User: The target is a YlbF family regulator from Archaeoglobi.

Target sequence: MLDVLREKAIALADEITKLEEYVEFLECEKALKEDEVAQQLLMDFQQKQQEFVAKQMSGEFDQDLMNELSEIQSKLSARESVINFIEAYNKLLTTLAEVLDLISERINVNLAEVYRR

Starting minibinder, 92 residues: PTYEEVYAKLEEAIPALERLALRVEDPQDKLPTKVFRRLLEDLKRTLEENGPDSISQETLENYYQAYRLIALYVAMGGGGYGELTARRERNQ

Here is the predicted structure of the unmutated complex.
């Protein structure tokens, strides 16, 4: 009984990996990883973001750090590799949400609510 | 930015962070999603408690700046380019 459900889940996952949206996402991810300038900006952003989170947890709002993050964000948002990645990622998420909705409707269980617990 | 624009963006971003928290598996994203959500909720509460006539334009600009940074984080699927990427790179 569980073996049949497992087989069907694997078959669904296999079909998802064949979707144009999935293939495009992988291509955009590769292009983003090959963009050395974007990669350096992302590394700097992540490091400063971690510092900001730590200060926020101690009750400190560091405006200078916020300004630094904002400058990096502006540079990232202007790069085509970043724009294409965000677009491809959101497109894939939209398609996956449709699949989840179809399953949720069929079984009368909101799968998004199951994960909240 | 106007008070109404900032308020609407905060209302939009908070549930987007909640949805992102459900998708992330990287421990490095667990804490930032909680901290960012708490920050945006605090900013929203400050707007509600003071109203549009008591909030300076400088405050609105700072809140909008915080929104934009967090919106980029959400749009990128967290700090690791989304959890699908992280899973695929975990080679077994």
């Amino acid at each position: 009984m569980l073996d049949v459900l497992r087989e069907k889940a694997i078959a669904l996952a296999d079909e998802i990996t064949k979707l144009e949206e999935y293939v495009e996402f992988l291509e955009c991810e590769k292009a983003l990883k090959e963009d050395e300038v974007a990669q350096q900006l992302l590394m700097d952003f992540q490091q400063k973001q971690q510092e900001f989170v730590a200060k926020q947890m101690s009750g400190e709002f560091d405006q200078d750090l916020m300004n630094e993050l904002s400058e990096i964000q502006s540079k990232l948002s202007a790069r085509e590799s970043v724009i294409n990645f965000i677009e491809a990622y959101n497109k894939l998420l939209t398609t996956l949400a449709e699949v989840l909705d179809l399953i949720s409707e069929r079984i009368n269980v909101n799968l998004a609510e199951v994960y909240r617990r | 930015p106007t008070y109404e624009e900032v308020y609407a963006k905060l209302e939009e971003a908070i549930p987007a962070l909640e949805r992102l928290a459900l998708r992330v598996e990287d421990p490095q994203d667990k804490l930032p999603t909680k901290v960012f959500r708490r920050l945006l909720e605090d900013l929203k509460r400050t707007l509600e408690e003071n109203g549009p006539d008591s909030i300076s334009q400088e405050t609105l600009e700072n809140y909008y700046q915080a929104y934009r940074l967090i919106a980029l984080y959400v749009a990128m699927g967290g700090g690791g380019y989304g959890e699908l990427t992280a899973r695929r790179e975990r080679n077994q």

What does the binding site look like?

Model: It is mostly helical, mixing hydrophobic target residues such as Phe45, Phe52, Val53 and Phe85 with several glutamines, and it extends to the target's C-terminal tail. All structures and outcomes here are computed, so experiments might show something different.

User: Each step modifies the incumbent, the best design so far. Does Leu72Ile make the association less stable?

Model: Yes, it is predicted to be far less stable, so the starting design stays. Leu72, on binder helix 3, rests against target Gln73, while the isoleucine variant has no reliable modelled placement. Both residues are hydrophobic, so isoleucine's branching next to the backbone may be the difficulty.

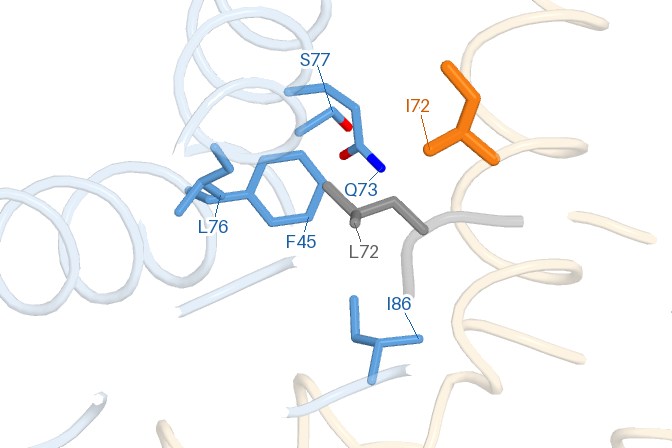
Leu72Ile is shown with the old side chain in gray, the new one in orange, and target residues including Phe45, Gln73 and Leu76 in blue. Here and below, any dashes link polar atoms that lie close in one sampled model; the text follows the consensus of the predictions, so the two can differ.

User: Does Leu22Glu enhance binding?

Model: No, it greatly reduces predicted binding and is dropped. Leu22, on binder helix 1, lies against target Tyr115 and Arg116. With glutamate, the binder's position is uncertain. A carboxylate probably cannot replace leucine's nonpolar packing, even with an arginine nearby.

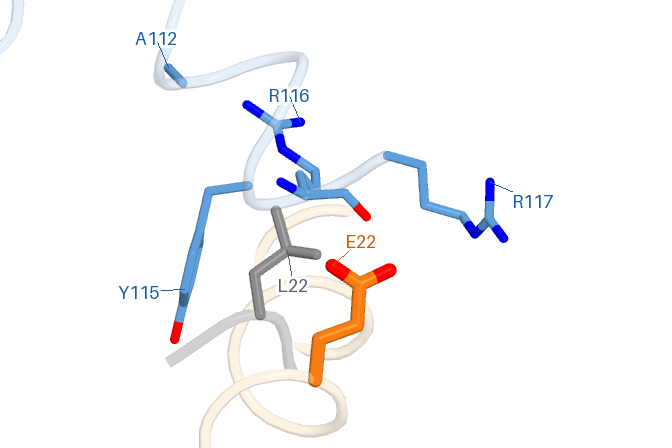
Leu22Glu is shown near target Ala112, Tyr115, Arg116 and Arg117.

User: Do Leu43Met and Glu83Ala together make the binder stick better?

Model: Yes, predicted binding improves, and this becomes the incumbent. Neither binder position, 43 on helix 2 or 83 on helix 4, consistently touches the target before or after. Binder Arg88 even loses its salt bridge to target Glu29. The contacts do not explain the gain, and neither substitution can be credited alone.

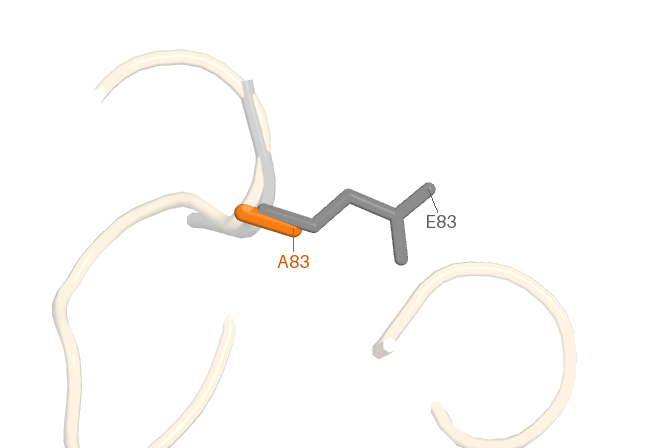
Glu83Ala is shown, with no target residue near enough to draw.

User: Compared with the incumbent, does the Arg19Glu version bind better?

Model: No, modelled binding declines, so arginine stays. Neither residue holds a persistent target contact from this spot on binder helix 1. Repulsion from nearby target Glu113 is possible, but the contacts do not establish a cause.

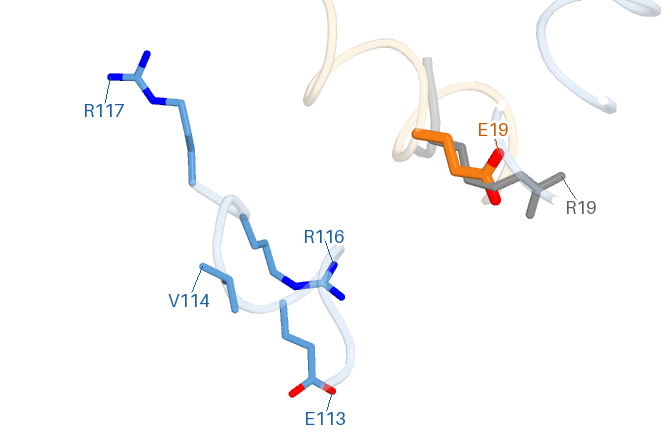
Arg19Glu is shown near target Glu113, Val114, Arg116 and Arg117.

User: True or false: with Arg19Tyr, the binder no longer binds as well as the incumbent.

Model: True, it is predicted to bind far less well and is set aside. The variant cannot be placed on the target with confidence. Since binder Arg19 has no lasting contact to lose in this design, the size of the drop is unexplained.

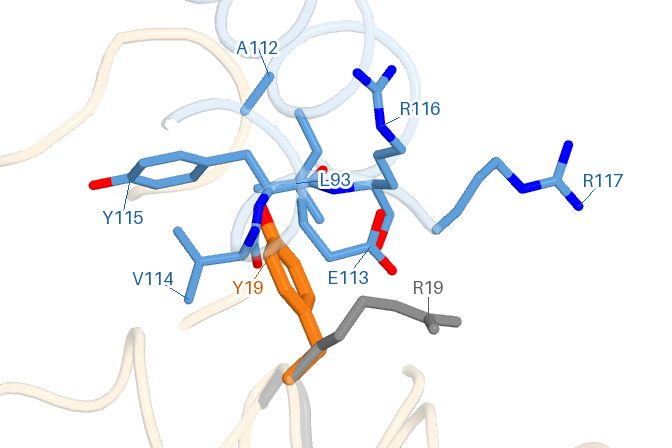
The Arg19Tyr variant is laid onto the earlier design's pose, near target Glu113, Tyr115 and Arg116.

User: Does Gly82Phe make the association less stable?

Model: Yes, computed stability falls, so glycine stays. Gly82, in a binder loop, only grazes target Phe85 and Tyr89, whereas phenylalanine lies against target Leu42, Met43 and Gln46. Binder Tyr81 gains contact with target Glu29, but binder Leu84 leaves target Phe25. The loop may need glycine's flexibility more than extra packing.

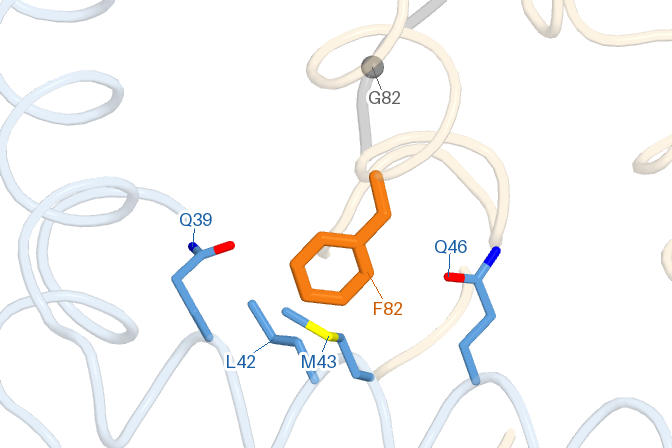
Gly82Phe is shown with the old binder laid onto the new pose, near target Gln39, Leu42, Met43 and Gln46.

User: Does Tyr81His enhance binding?

Model: No, it sharply reduces predicted binding and is not kept. From that same binder loop, Tyr81 nestles against target Leu32, Leu42 and Phe85. Histidine retains only Phe85, the binder shifts, and its Leu84 loses target Phe25. The smaller, more polar ring probably fills this hydrophobic patch poorly.

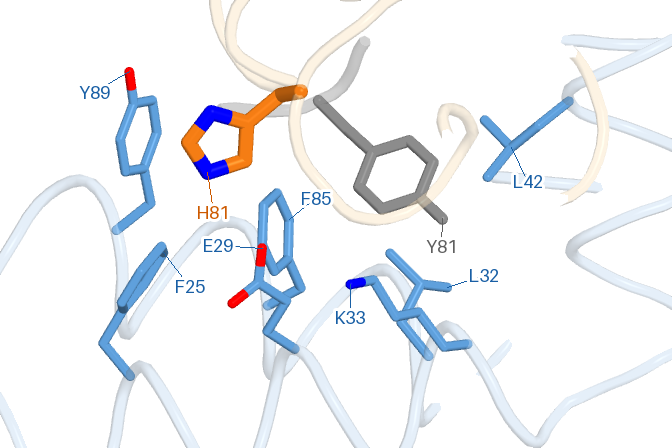
Tyr81His is shown among target residues including Phe25, Leu32, Leu42 and Phe85.

User: Does Pro32Ser make the binder stick better?

Model: Yes, predicted binding improves greatly, giving a new incumbent. Pro32, on binder helix 2, only brushes target Val53, while serine hydrogen-bonds to target Gln49. Along that helix, binder Gln28, Phe36 and Leu39 gain packing against target Gln50, Phe52 and Phe61, respectively. Proline lacks a backbone NH and constrains a helix, so both its removal and the new bond may help the helix settle.

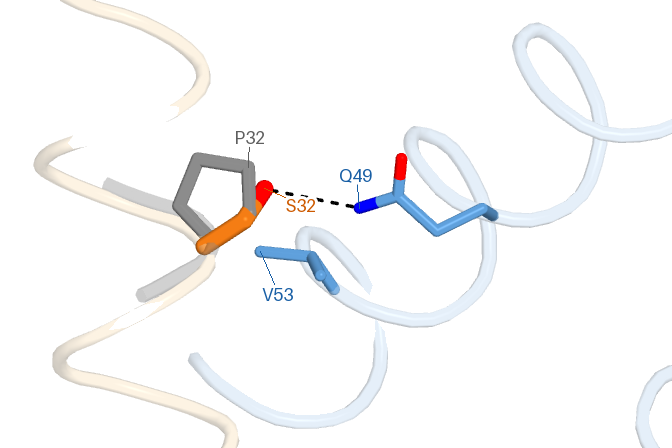
Pro32Ser is shown beside target Gln49 and Val53.

User: Against this incumbent, does the version with Arg19Glu and Arg23Tyr bind better?

Model: No, expected binding declines, and both arginines stay. On binder helix 1, Arg19 now touches target Arg116, while Arg23 hydrogen-bonds to target Tyr89 and leans on target Leu93. Glu19 has no lasting contact, and Tyr23 only skims Arg23's partners. Arginine's reach may matter, but this step does not separate the two substitutions.

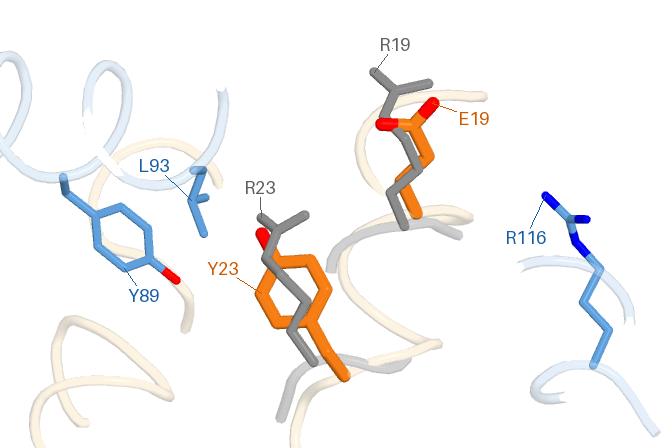
Arg19Glu and Arg23Tyr are shown with target Tyr89, Leu93 and Arg116.

User: True or false: with Phe36Asn, binding falls short of the incumbent's.

Model: True, modelled binding is far weaker, so phenylalanine stays. Phe36, on binder helix 2, sits against target Gln49, Phe52 and Val53. Small, polar asparagine scarcely reaches Gln49 and Val53. Binder Leu31 also loses target Val53 and Met57, and binder Ser32 loses its hydrogen bond. New contacts from binder Arg38 to target Met57, and binder Leu39 to target Val53 and Gln56, apparently cannot replace the ring.

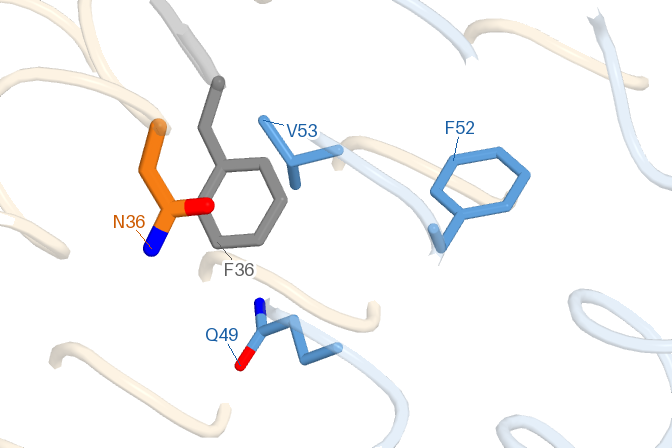
Phe36Asn is shown against target Gln49, Phe52 and Val53.

User: Do Leu39Ile and Ala66Thr together make the association less stable?

Model: Yes, much less stable in the prediction, and neither is kept. On binder helix 2, Ile39 retains leucine's contact with target Phe52 but trades target Phe61 for Gln56. On helix 3, alanine and threonine alike make only glancing contact with target Met66. Hydrogen bonds disappear from binder Gln65 to target Gln63 and Asn67, and from the binder's Gly79 backbone to target Gln46. Both new residues branch near the backbone and may disturb the helices' fit, though either could be responsible.

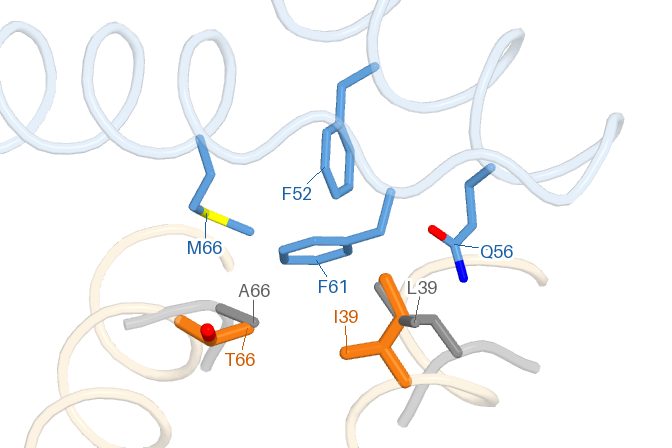
Leu39Ile and Ala66Thr are shown with target Phe52, Gln56, Phe61 and Met66.

User: Does Leu69Val enhance binding?

Model: Yes, it enhances predicted binding and joins the incumbent. On binder helix 3, leucine contacts the target's Phe45, Met66 and Leu69. Valine keeps these and adds target Ser70, although binder Gln65 loses a hydrogen bond to that serine. A shorter hydrophobic side chain may fit more comfortably here, so branching near the backbone is not always a liability.

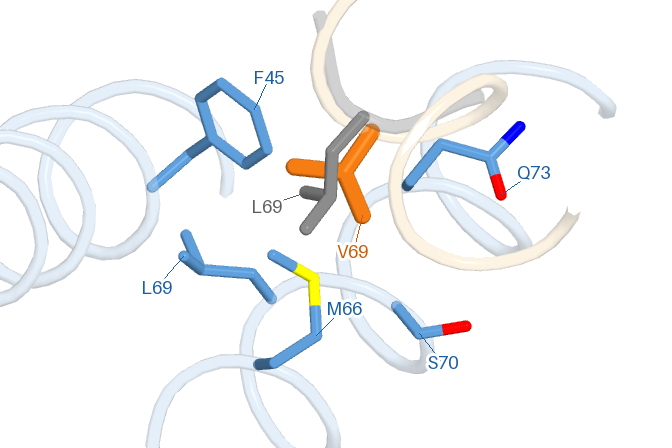
Leu69Val is shown among target Phe45, Met66, Leu69, Ser70 and Gln73.

User: On this incumbent, does Arg19Tyr make the binder stick better?

Model: No, predicted binding stays roughly where it is, and arginine remains. Binder Arg19 now forms a salt bridge with target Glu113 and hydrogen bonds to the backbone of target Arg116 and Arg117. Tyrosine keeps none of these, while binder Arg88 regains its salt bridge to target Glu29, perhaps compensating. The contrast with the earlier Arg19Tyr step suggests that the effect depends on the rest of the design.

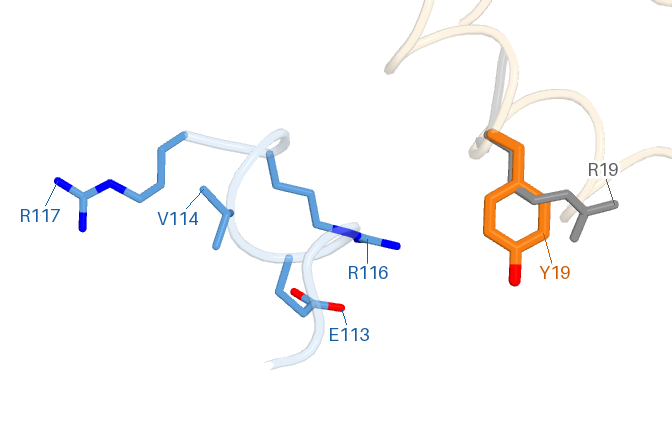
Arg19Tyr is shown near target Glu113, Val114, Arg116 and Arg117.

User: Compared with the incumbent, does the Ala66Met version bind better?

Model: No, computed binding is on a par, so alanine stays. On binder helix 3, alanine now rests on target Met66, and the longer methionine also reaches target Phe61. However, binder Leu39 loses Phe61, and binder Gln65 loses target Met66. Methionine seems merely to take over its neighbours' contacts.

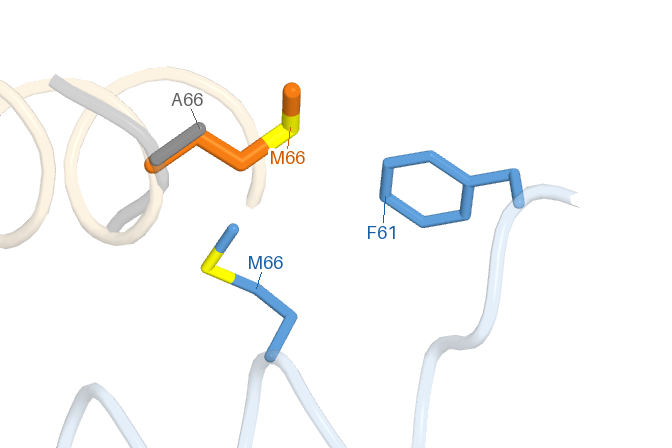
Ala66Met is shown beside target Phe61 and Met66.

User: True or false: with Phe36His and Ala75Leu, the binder no longer binds as well.

Model: True, it is expected to bind less well, and the pair is dropped. Binder His36 hydrogen-bonds to target Gln49 but gives up phenylalanine's packing against Gln49, Phe52 and Val53. On binder helix 3, Leu75 keeps alanine's contact with target Ile86 and adds target Tyr89. Binder Arg23 also loses target Leu93. A cost from lost packing at position 36 would agree with Phe36Asn, but this step does not isolate it.

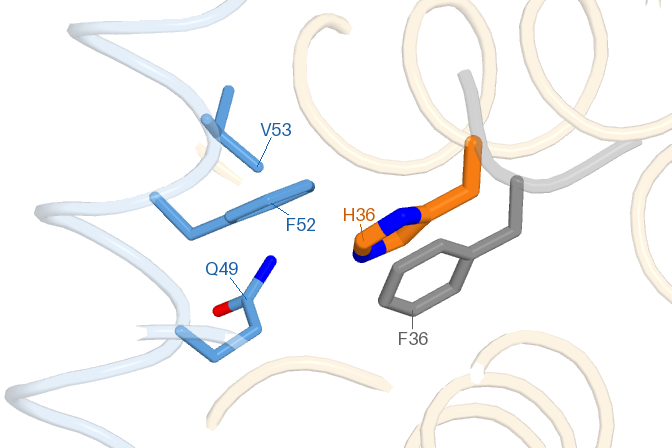
Phe36His is shown against target Gln49, Phe52 and Val53.

User: Do Leu72Pro and Tyr73Arg make the association less stable?

Model: Yes, predicted stability drops steeply, so the incumbent stands. On binder helix 3, Leu72 contacts target Phe45, Gln73 and Leu76, whereas proline hardly reaches Gln73. Binder Arg73 replaces tyrosine's packing against target Gln49 with a hydrogen bond. The binder shifts, bringing its Met76 onto target Tyr89 and its Tyr81 onto target Phe45 and Gln73, while its Arg23, Leu31 and Ser32 lose contacts. Proline plausibly distorts the helix, though arginine may contribute.

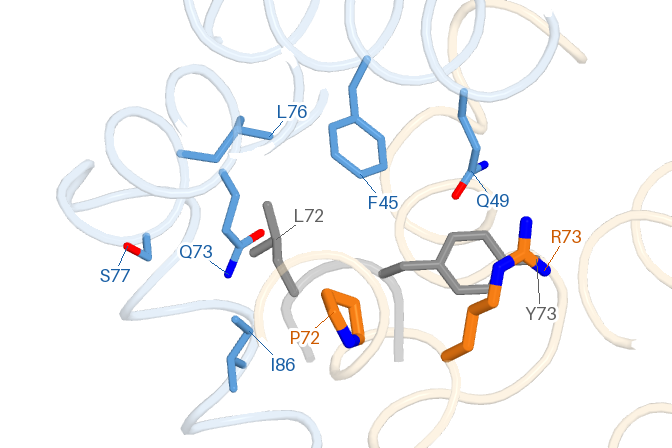
Leu72Pro and Tyr73Arg are shown with target residues including Phe45, Gln49, Gln73 and Leu76.

User: Which design is best overall?

Model: The one carrying Pro32Ser, Leu43Met, Leu69Val and Glu83Ala. It is predicted to bind far better than the start, with a confidently modelled interface.

Its sequence: PTYEEVYAKLEEAIPALERLALRVEDPQDKLSTKVFRRLLEDMKRTLEENGPDSISQETLENYYQAYRVIALYVAMGGGGYGALTARRERNQ

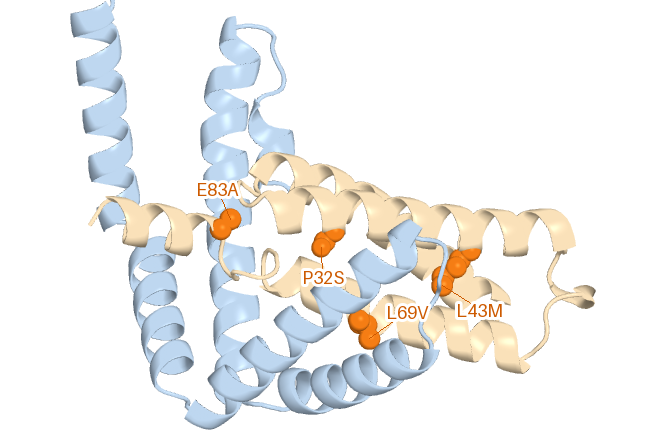
The whole final complex is shown with the target in pale blue, the binder in pale orange, and side chains that differ from the start as orange spheres.

User: What does this target want from a binder?

Model: The predictions favor closely fitted hydrophobic side chains supported by hydrogen bonds. On binder helix 2, that means Phe36 against target Phe52 and Val53, with a small, polar Ser32 bonding to target Gln49. On helix 3, they favor compact Val69 and longer Leu72 around target Phe45. In the loop, they favor a large aromatic Tyr81 against target Leu32, Leu42 and Phe85, followed by glycine.

Binder Leu39, Arg23 and the hydrogen-bonding Gln65 look worth keeping, though none is tested alone, and Met43 and Ala83 are supported only as a pair. Binder position 66 accepts alanine or methionine, while tolerance at position 19 depends on context.

The predictions disfavor glutamate at binder positions 19 and 22, smaller polar residues at 36 and 81, isoleucine at 72, and proline at 32 and probably 72. An added contact is no guarantee of better predicted binding, especially when neighbouring residues lose theirs.